The target was a bacterial helix-turn-helix transcriptional regulator.

Target sequence: MGEPPMTYVTAWRMDVAARLIRTEGLPLARVAERVGYASEAAFHRAFRRAHGVTPGAFARDRTTVLDRIAAL

Starting nanobody sequence: QVQLQESGGGLVQAGGSLRVSCAASGRFFLLRVTAWFRQAPGKEREFLAAMDLGGETHYGDSVRGRFTISRDYAKNSVDLQLDGLRPEDTAVYYCAAVFTFGGRSGLRDIAYWGQGTQVTVSS

Here is the predicted structure of the unmutated complex.
Amino acid sequence: MGEPPMTYVTAWRMDVAARLIRTEGLPLARVAERVGYASEAAFHRAFRRAHGVTPGAFARDRTTVLDRIAAL
Amino acid sequence: QVQLQESGGGLVQAGGSLRVSCAASGRFFLLRVTAWFRQAPGKEREFLAAMDLGGETHYGDSVRGRFTISRDYAKNSVDLQLDGLRPEDTAVYYCAAVFTFGGRSGLRDIAYWGQGTQVTVSS
Repeated sequence: MGEPPMTYVTAWRMDVAARLIRTEGLPLARVAERVGYASEAAFHRAFRRAHGVTPGAFARDRTTVLDRIAAL
Repeated sequence: QVQLQESGGGLVQAGGSLRVSCAASGRFFLLRVTAWFRQAPGKEREFLAAMDLGGETHYGDSVRGRFTISRDYAKNSVDLQLDGLRPEDTAVYYCAAVFTFGGRSGLRDIAYWGQGTQVTVSS
């Protein structure tokens, strides 16, 4: 464990980003801008750190929340 | 490795309220789905509520608007507010969560379960 904890503000931004990707289909540069990142590269790094996947991989994931609940 | 810890259970009189919390520890990223279940002795485990990334919520029929799921970003927890409690709500309340991560071969899911917190409602 050598990484600092993610701030709750960053966590909130990345959760909002995930919603925008899923519901609005915005280009990733626009999502980055909307959640306060000047650089798409910085957004991609933060998103991957928070979610474990790149924004693109997240956007392509077709598994529904209902499917995940059923697998529990 | 993620560990889930439930808290907030206890003894409450009928008509009362409790808030149970599911906190993730040892993690550096957000859980994809967090869900609450309960199980009373001799009964099947029952789905109560779930929260997806971005705040989308889903509820089981048995709660009928009495339970509310929410996320607390500061505590890194997903909470379930239990209102209008009845003796029939007596059960162990379990938190479960899914973490999704990407490898070269595509996305994978890992499921985690907490140990449960007892809720007891007296008449």

All structures and binding outcomes described here were predicted by computation, and none was measured.

The first design, T100→W in the binder's CDR3, was predicted to be damaging. Threonine had hydrogen-bonded to target R68, and the variant could not be placed reliably. Losing the hydroxyl or adding a bulky indole may have been responsible.

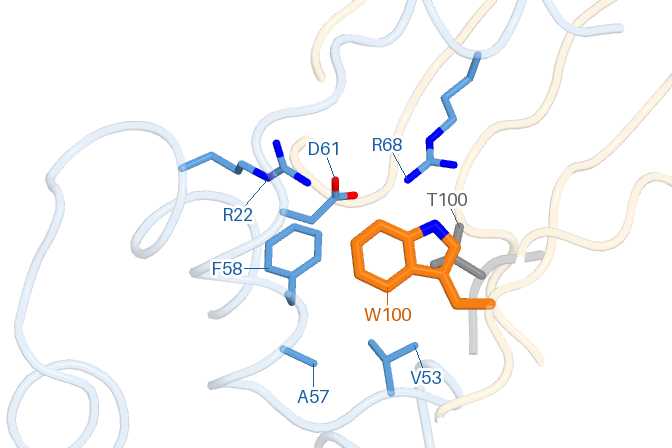
T100→W near target D61 and R68, with the old side chain gray, the new one orange and target residues blue. Only one of the repeated predictions is pictured each time, with dashes for its possible hydrogen bonds; the description keeps to bonds found in a majority of the models.

Combining F28→N, G54→W and A96→F was predicted to be severely damaging. The backbone of binder G54 had hydrogen-bonded to target D15, and A96 had rested against target L72, whereas F28 was peripheral. No dependable complex emerged, possibly because two large rings replaced small residues at close contacts.

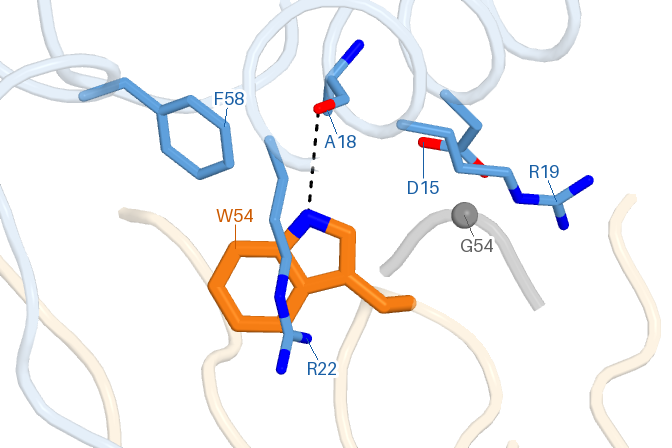
G54→W beside target D15, A18, R19 and R22.

Severe damage was also predicted for R32→Y, G54→A and F99→Q together. Binder R32 had formed a salt bridge with target D61, which tyrosine cannot replace, while G54 had bonded to target D15 and F99 had lain against target G52. The new binding mode was uncertain, and no single substitution could be blamed.

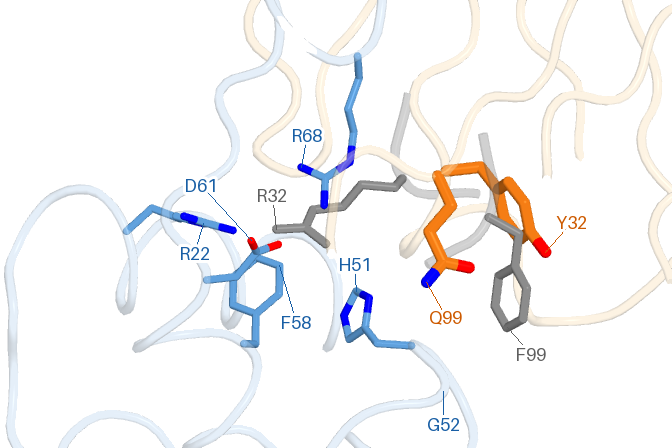
R32→Y and F99→Q overlaid on the earlier pose, near target G52, F58, D61 and R68.

On its own, F28→T in CDR1 was predicted to be damaging. The phenylalanine had only grazed target E3, M6 and R49, and the variant had no reliable placement, so the contacts did not explain the loss.

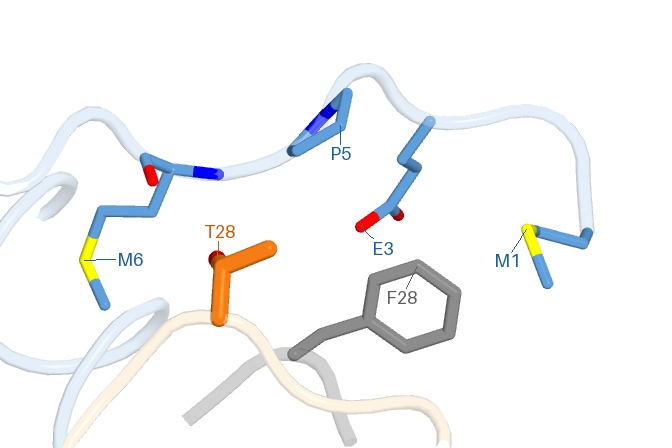
F28→T overlaid on the earlier pose, near target E3, P5 and M6.

The CDR2 substitution L53→R was predicted to be tolerated, with no net gain. Leucine had contacted target H51 and F58; arginine kept H51 and formed a salt bridge with target D15. Binder L30 meanwhile lost contact with D15 and H51, which may have offset the new charge pair.

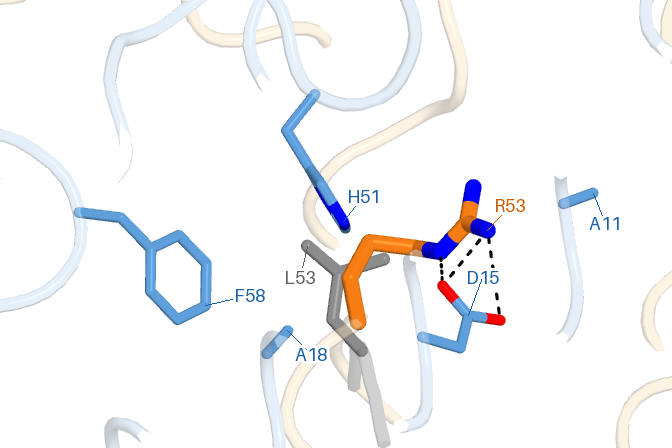
L53→R among target D15, H51 and F58.

Removing a CDR3 side chain through L107→G was predicted to be damaging. Leucine had leaned on target V53 and D61, and without it the pose was uncertain. Glycine probably gave up that packing and loosened the loop.

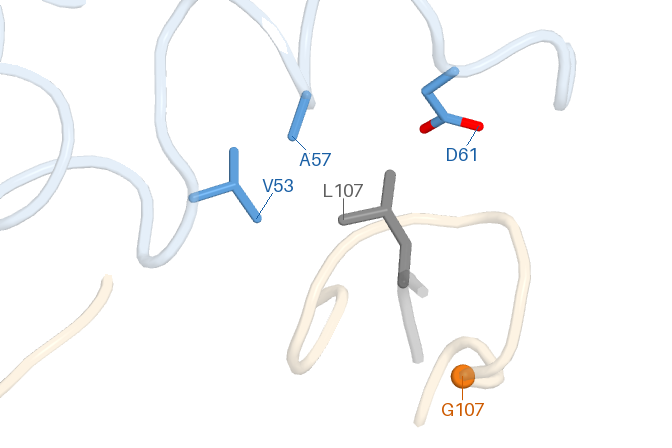
L107→G overlaid on the earlier pose, beside target V53, A57 and D61.

A design with F29→Y, V98→I and D109→Q was predicted to be tolerated but no better, leaving the starting sequence in place. Binder position 29 remained marginal, and I98 retained valine's contacts with target R68 and L72. Q109 replaced the salt bridge to R68 with a hydrogen bond, suggesting that a neutral polar partner could suffice there.

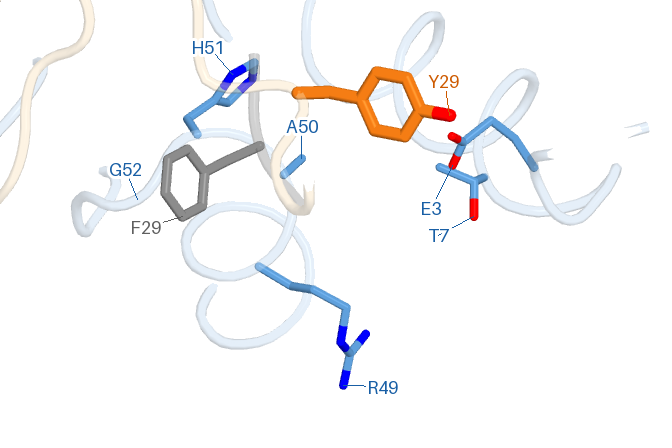
F29→Y near target T7, R49, A50 and H51.

Together, F29→L, L53→S and G102→A were predicted to be strongly advantageous, and this became the best design so far. Where phenylalanine had only brushed target R49 and A50, L29 packed against target M6 and A11, and neighbouring binder L30 gained target M14. S53 made only faint contact, and A102 lost glycine's backbone hydrogen bond to target G52. A better hydrophobic fit of CDR1 against the target helix was thus a plausible cause, although no substitution was tested alone.

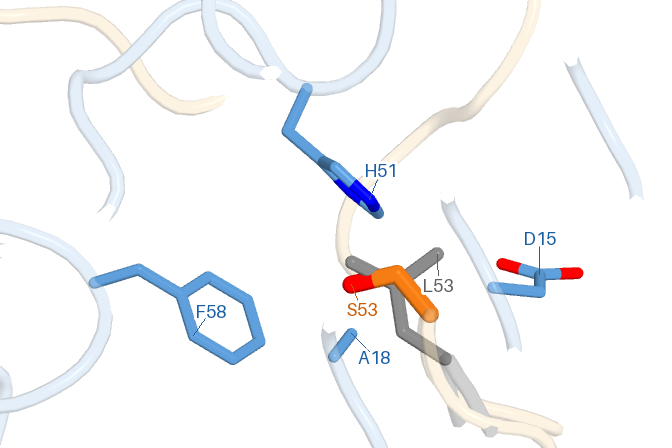
L53→S near target D15, A18, H51 and F58.

On this new background, D52→K, S53→L and F99→W were predicted to be highly damaging. Binder D52 had touched target V65 and F99 target G52, while S53 had little contact. The variant found no convincing pose. Lysine may have been repelled by nearby target R22, but added bulk at any of these positions could also have mattered.

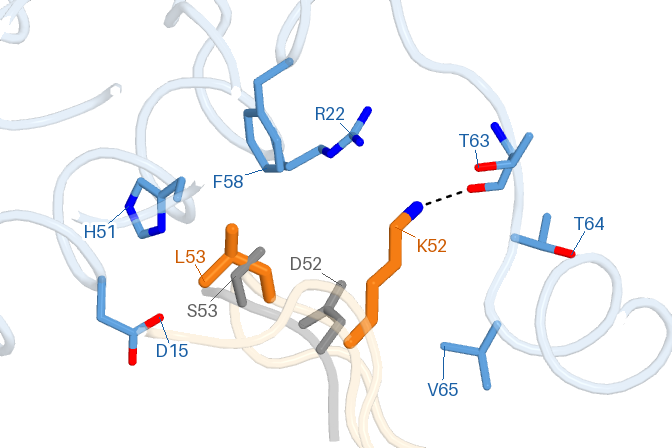
S53→L and D52→K near target R22, H51, F58 and V65.

The set L30→M, S53→T and F101→E was predicted to be damaging. Methionine preserved most of leucine's contacts but lost target M14. T53 gained packing against target H51, and position 101 stayed at the fringe. The lost hydrophobic contact offered one possible explanation.

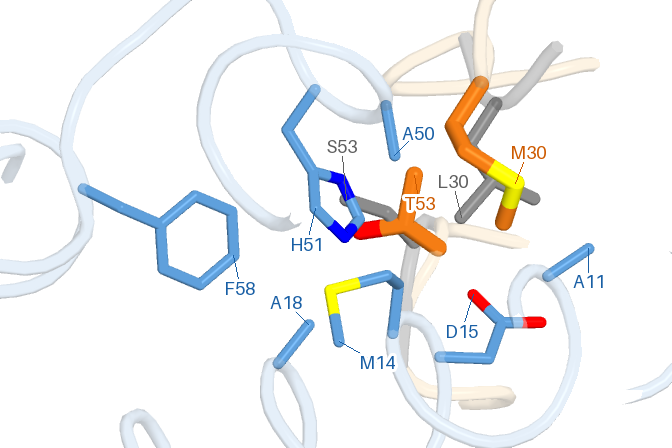
L30→M and S53→T among target A11, M14, D15 and H51.

Introducing F28→I, S53→F and T100→Y was predicted to be severely damaging. I28 had no stable contact, but F53 packed against target A18, H51 and F58, and Y100 reached target V53 and F58 and hydrogen-bonded to D61. However, binder L30 lost its backbone bond to target A50, and binder R32 lost F58. The added rings seemed to displace existing interactions.

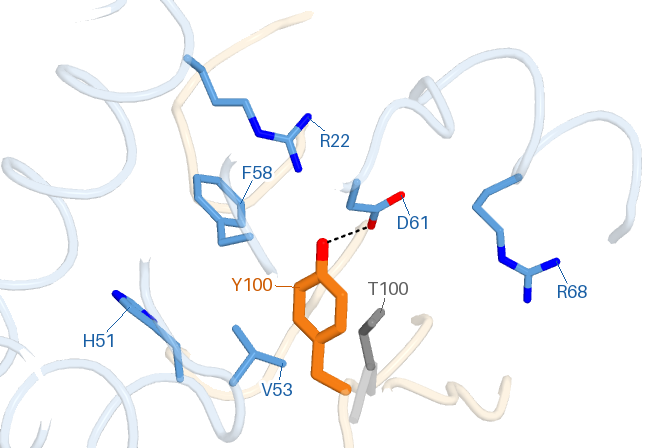
T100→Y among target V53, F58, D61 and R68.

The single CDR2 substitution D52→A was predicted to be advantageous and was carried forward in the best design so far. Alanine kept the contact with target V65, binder E56 also reached that valine, and binder R32 added packing against target D61. A methyl group probably suited this nonpolar spot better than a carboxylate, which is costly to remove from water.

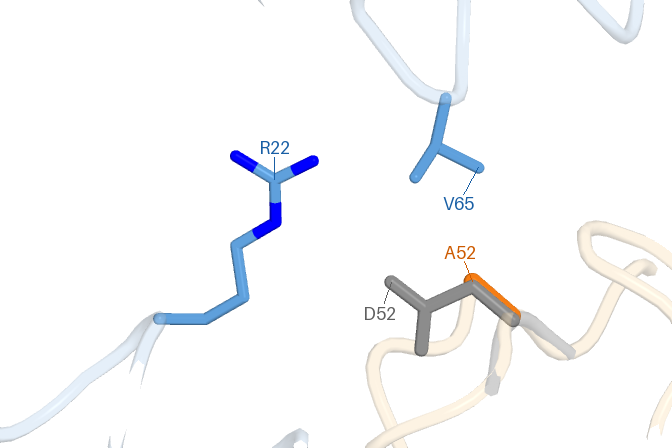
D52→A beside target R22 and V65.

Adding L29→S, A50→L and G54→A to that binder was predicted to be very damaging. S29 lost leucine's packing against target T7 and A11, and A54 touched target R22 instead of bonding to D15. Although L50 added target V65 to its contact with I69, binder L30 lost target M14, D15 and its backbone bond to target A50. The damage plausibly reflected a weakened hold on the helix bearing A11 and D15.

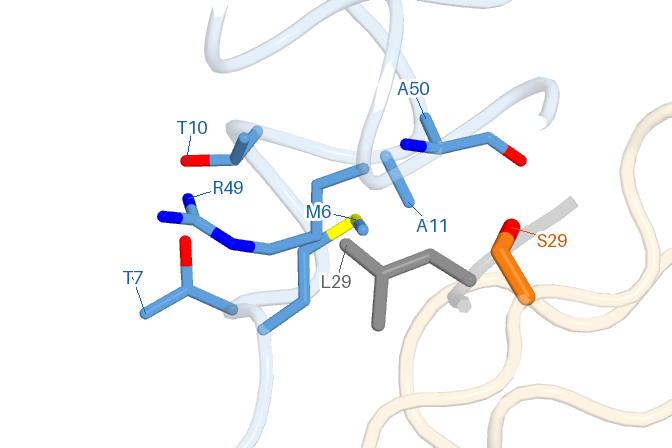
L29→S near target T7, A11 and A50.

By itself, S53→P was predicted to be severely damaging. Serine had only skimmed target D15, A18, H51 and F58, yet the variant could not be positioned with confidence. Proline restricts the backbone and removes an amide hydrogen, so it may have distorted the turn presenting binder G54 to D15.

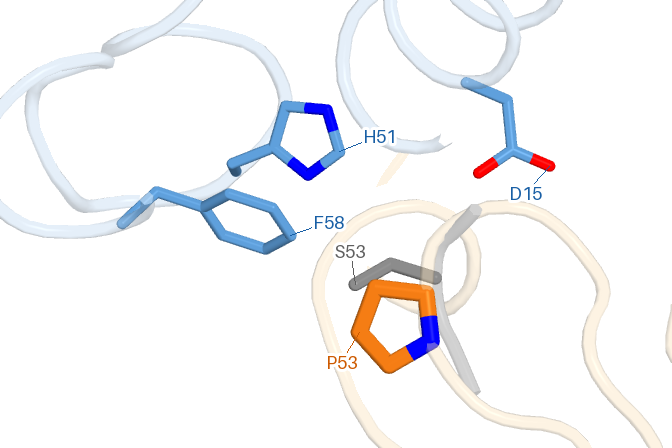
S53→P overlaid on the earlier pose, near target D15, H51 and F58.

The combination of F28→T, E56→W and A102→N was predicted to be tolerated, with little net change, and was not retained. Position 28 gave up packing against target G52, and W56 exchanged target V65 for R19 and T23. N102 contacted target V53 and hydrogen-bonded to the backbone of target T54. These gains, or the altered background, may have masked the cost seen earlier for F28→T alone.

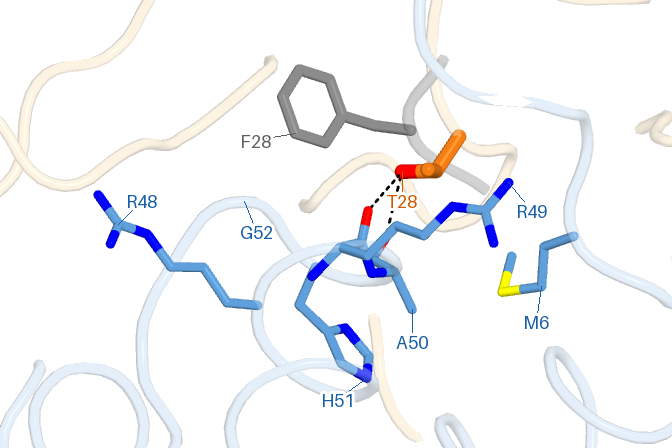
F28→T near target M6, R49, A50 and G52.

In CDR1, V33→I was predicted to be highly damaging. Isoleucine kept target R68 and added V65, but binder L30 lost target M14, D15 and its backbone bond to target A50, while binder L31 moved onto target A11, D15 and A50. One extra carbon apparently shifted the loop out of its favoured arrangement.

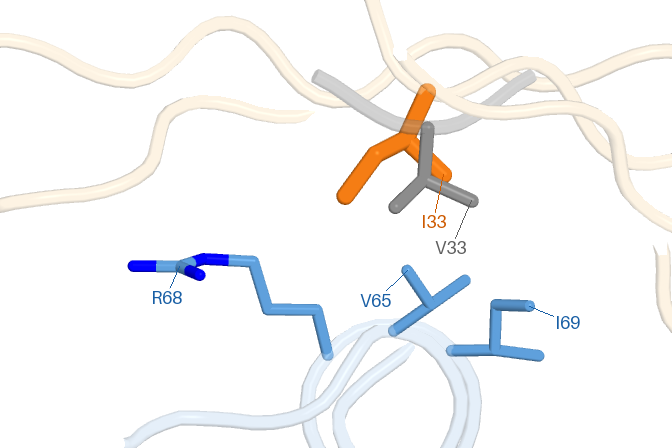
V33→I beside target V65, R68 and I69.

The same exchange in CDR3, V98→I, was predicted to be tolerated, without benefit, and was not kept. Both side chains packed against target R68 and L72, although binder R32 lost its packing against target D61. This site appeared to have room for the extra carbon.

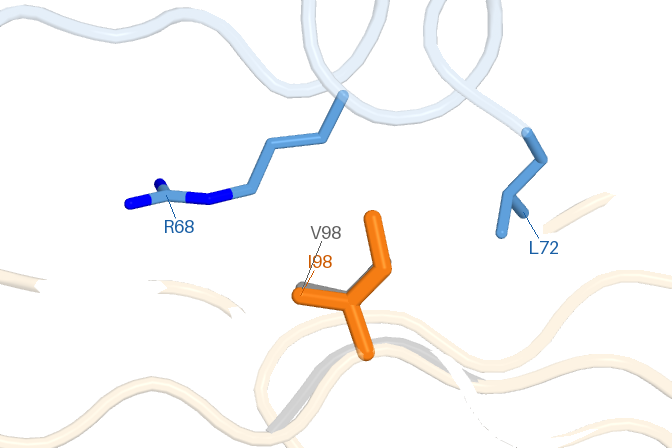
V98→I beside target R68 and L72.

The best design overall carried F29→L, D52→A, L53→S and G102→A, a set predicted to be strongly advantageous relative to the start, with a confidently modelled interface.

Final sequence: QVQLQESGGGLVQAGGSLRVSCAASGRFLLLRVTAWFRQAPGKEREFLAAMASGGETHYGDSVRGRFTISRDYAKNSVDLQLDGLRPEDTAVYYCAAVFTFAGRSGLRDIAYWGQGTQVTVSS

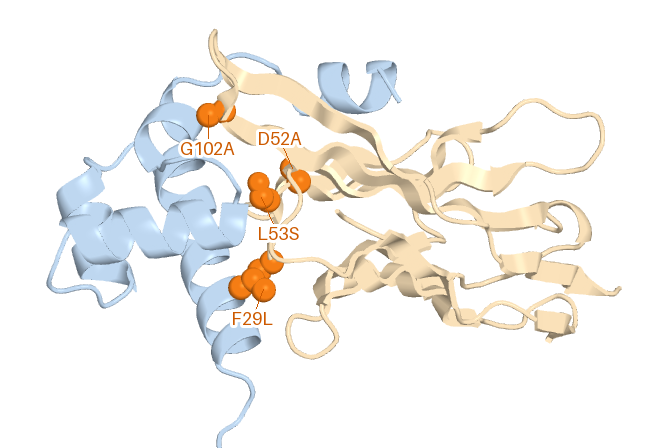
The final complex, with the target pale blue, the binder pale orange and side chains that differ from the start as orange spheres.

Overall, the predictions favoured a binder with leucines at 29 and 30, together covering target T7, A11 and M14 and making backbone hydrogen bonds to target A50. In CDR2 they favoured a small nonpolar residue at 52 against target V65, serine at 53 in the combination tested, and glycine at 54, which engaged target D15 alongside framework R71 and Y73. Binder R32 paired with target D61 and binder D109 with target R68, although glutamine at 109 was tolerated in one combination. Hydrophobic binder residues F37, F47, A50, A96, V98 and W113 covered target I69 and L72.

The predictions argued against proline at binder position 53, isoleucine at 33, tryptophan at 100, glycine at 107 and, on its own, threonine at 28. Every design that replaced G54 also fared much worse, though each carried other substitutions. New contacts brought no predicted benefit when they came at the expense of those made by binder L30.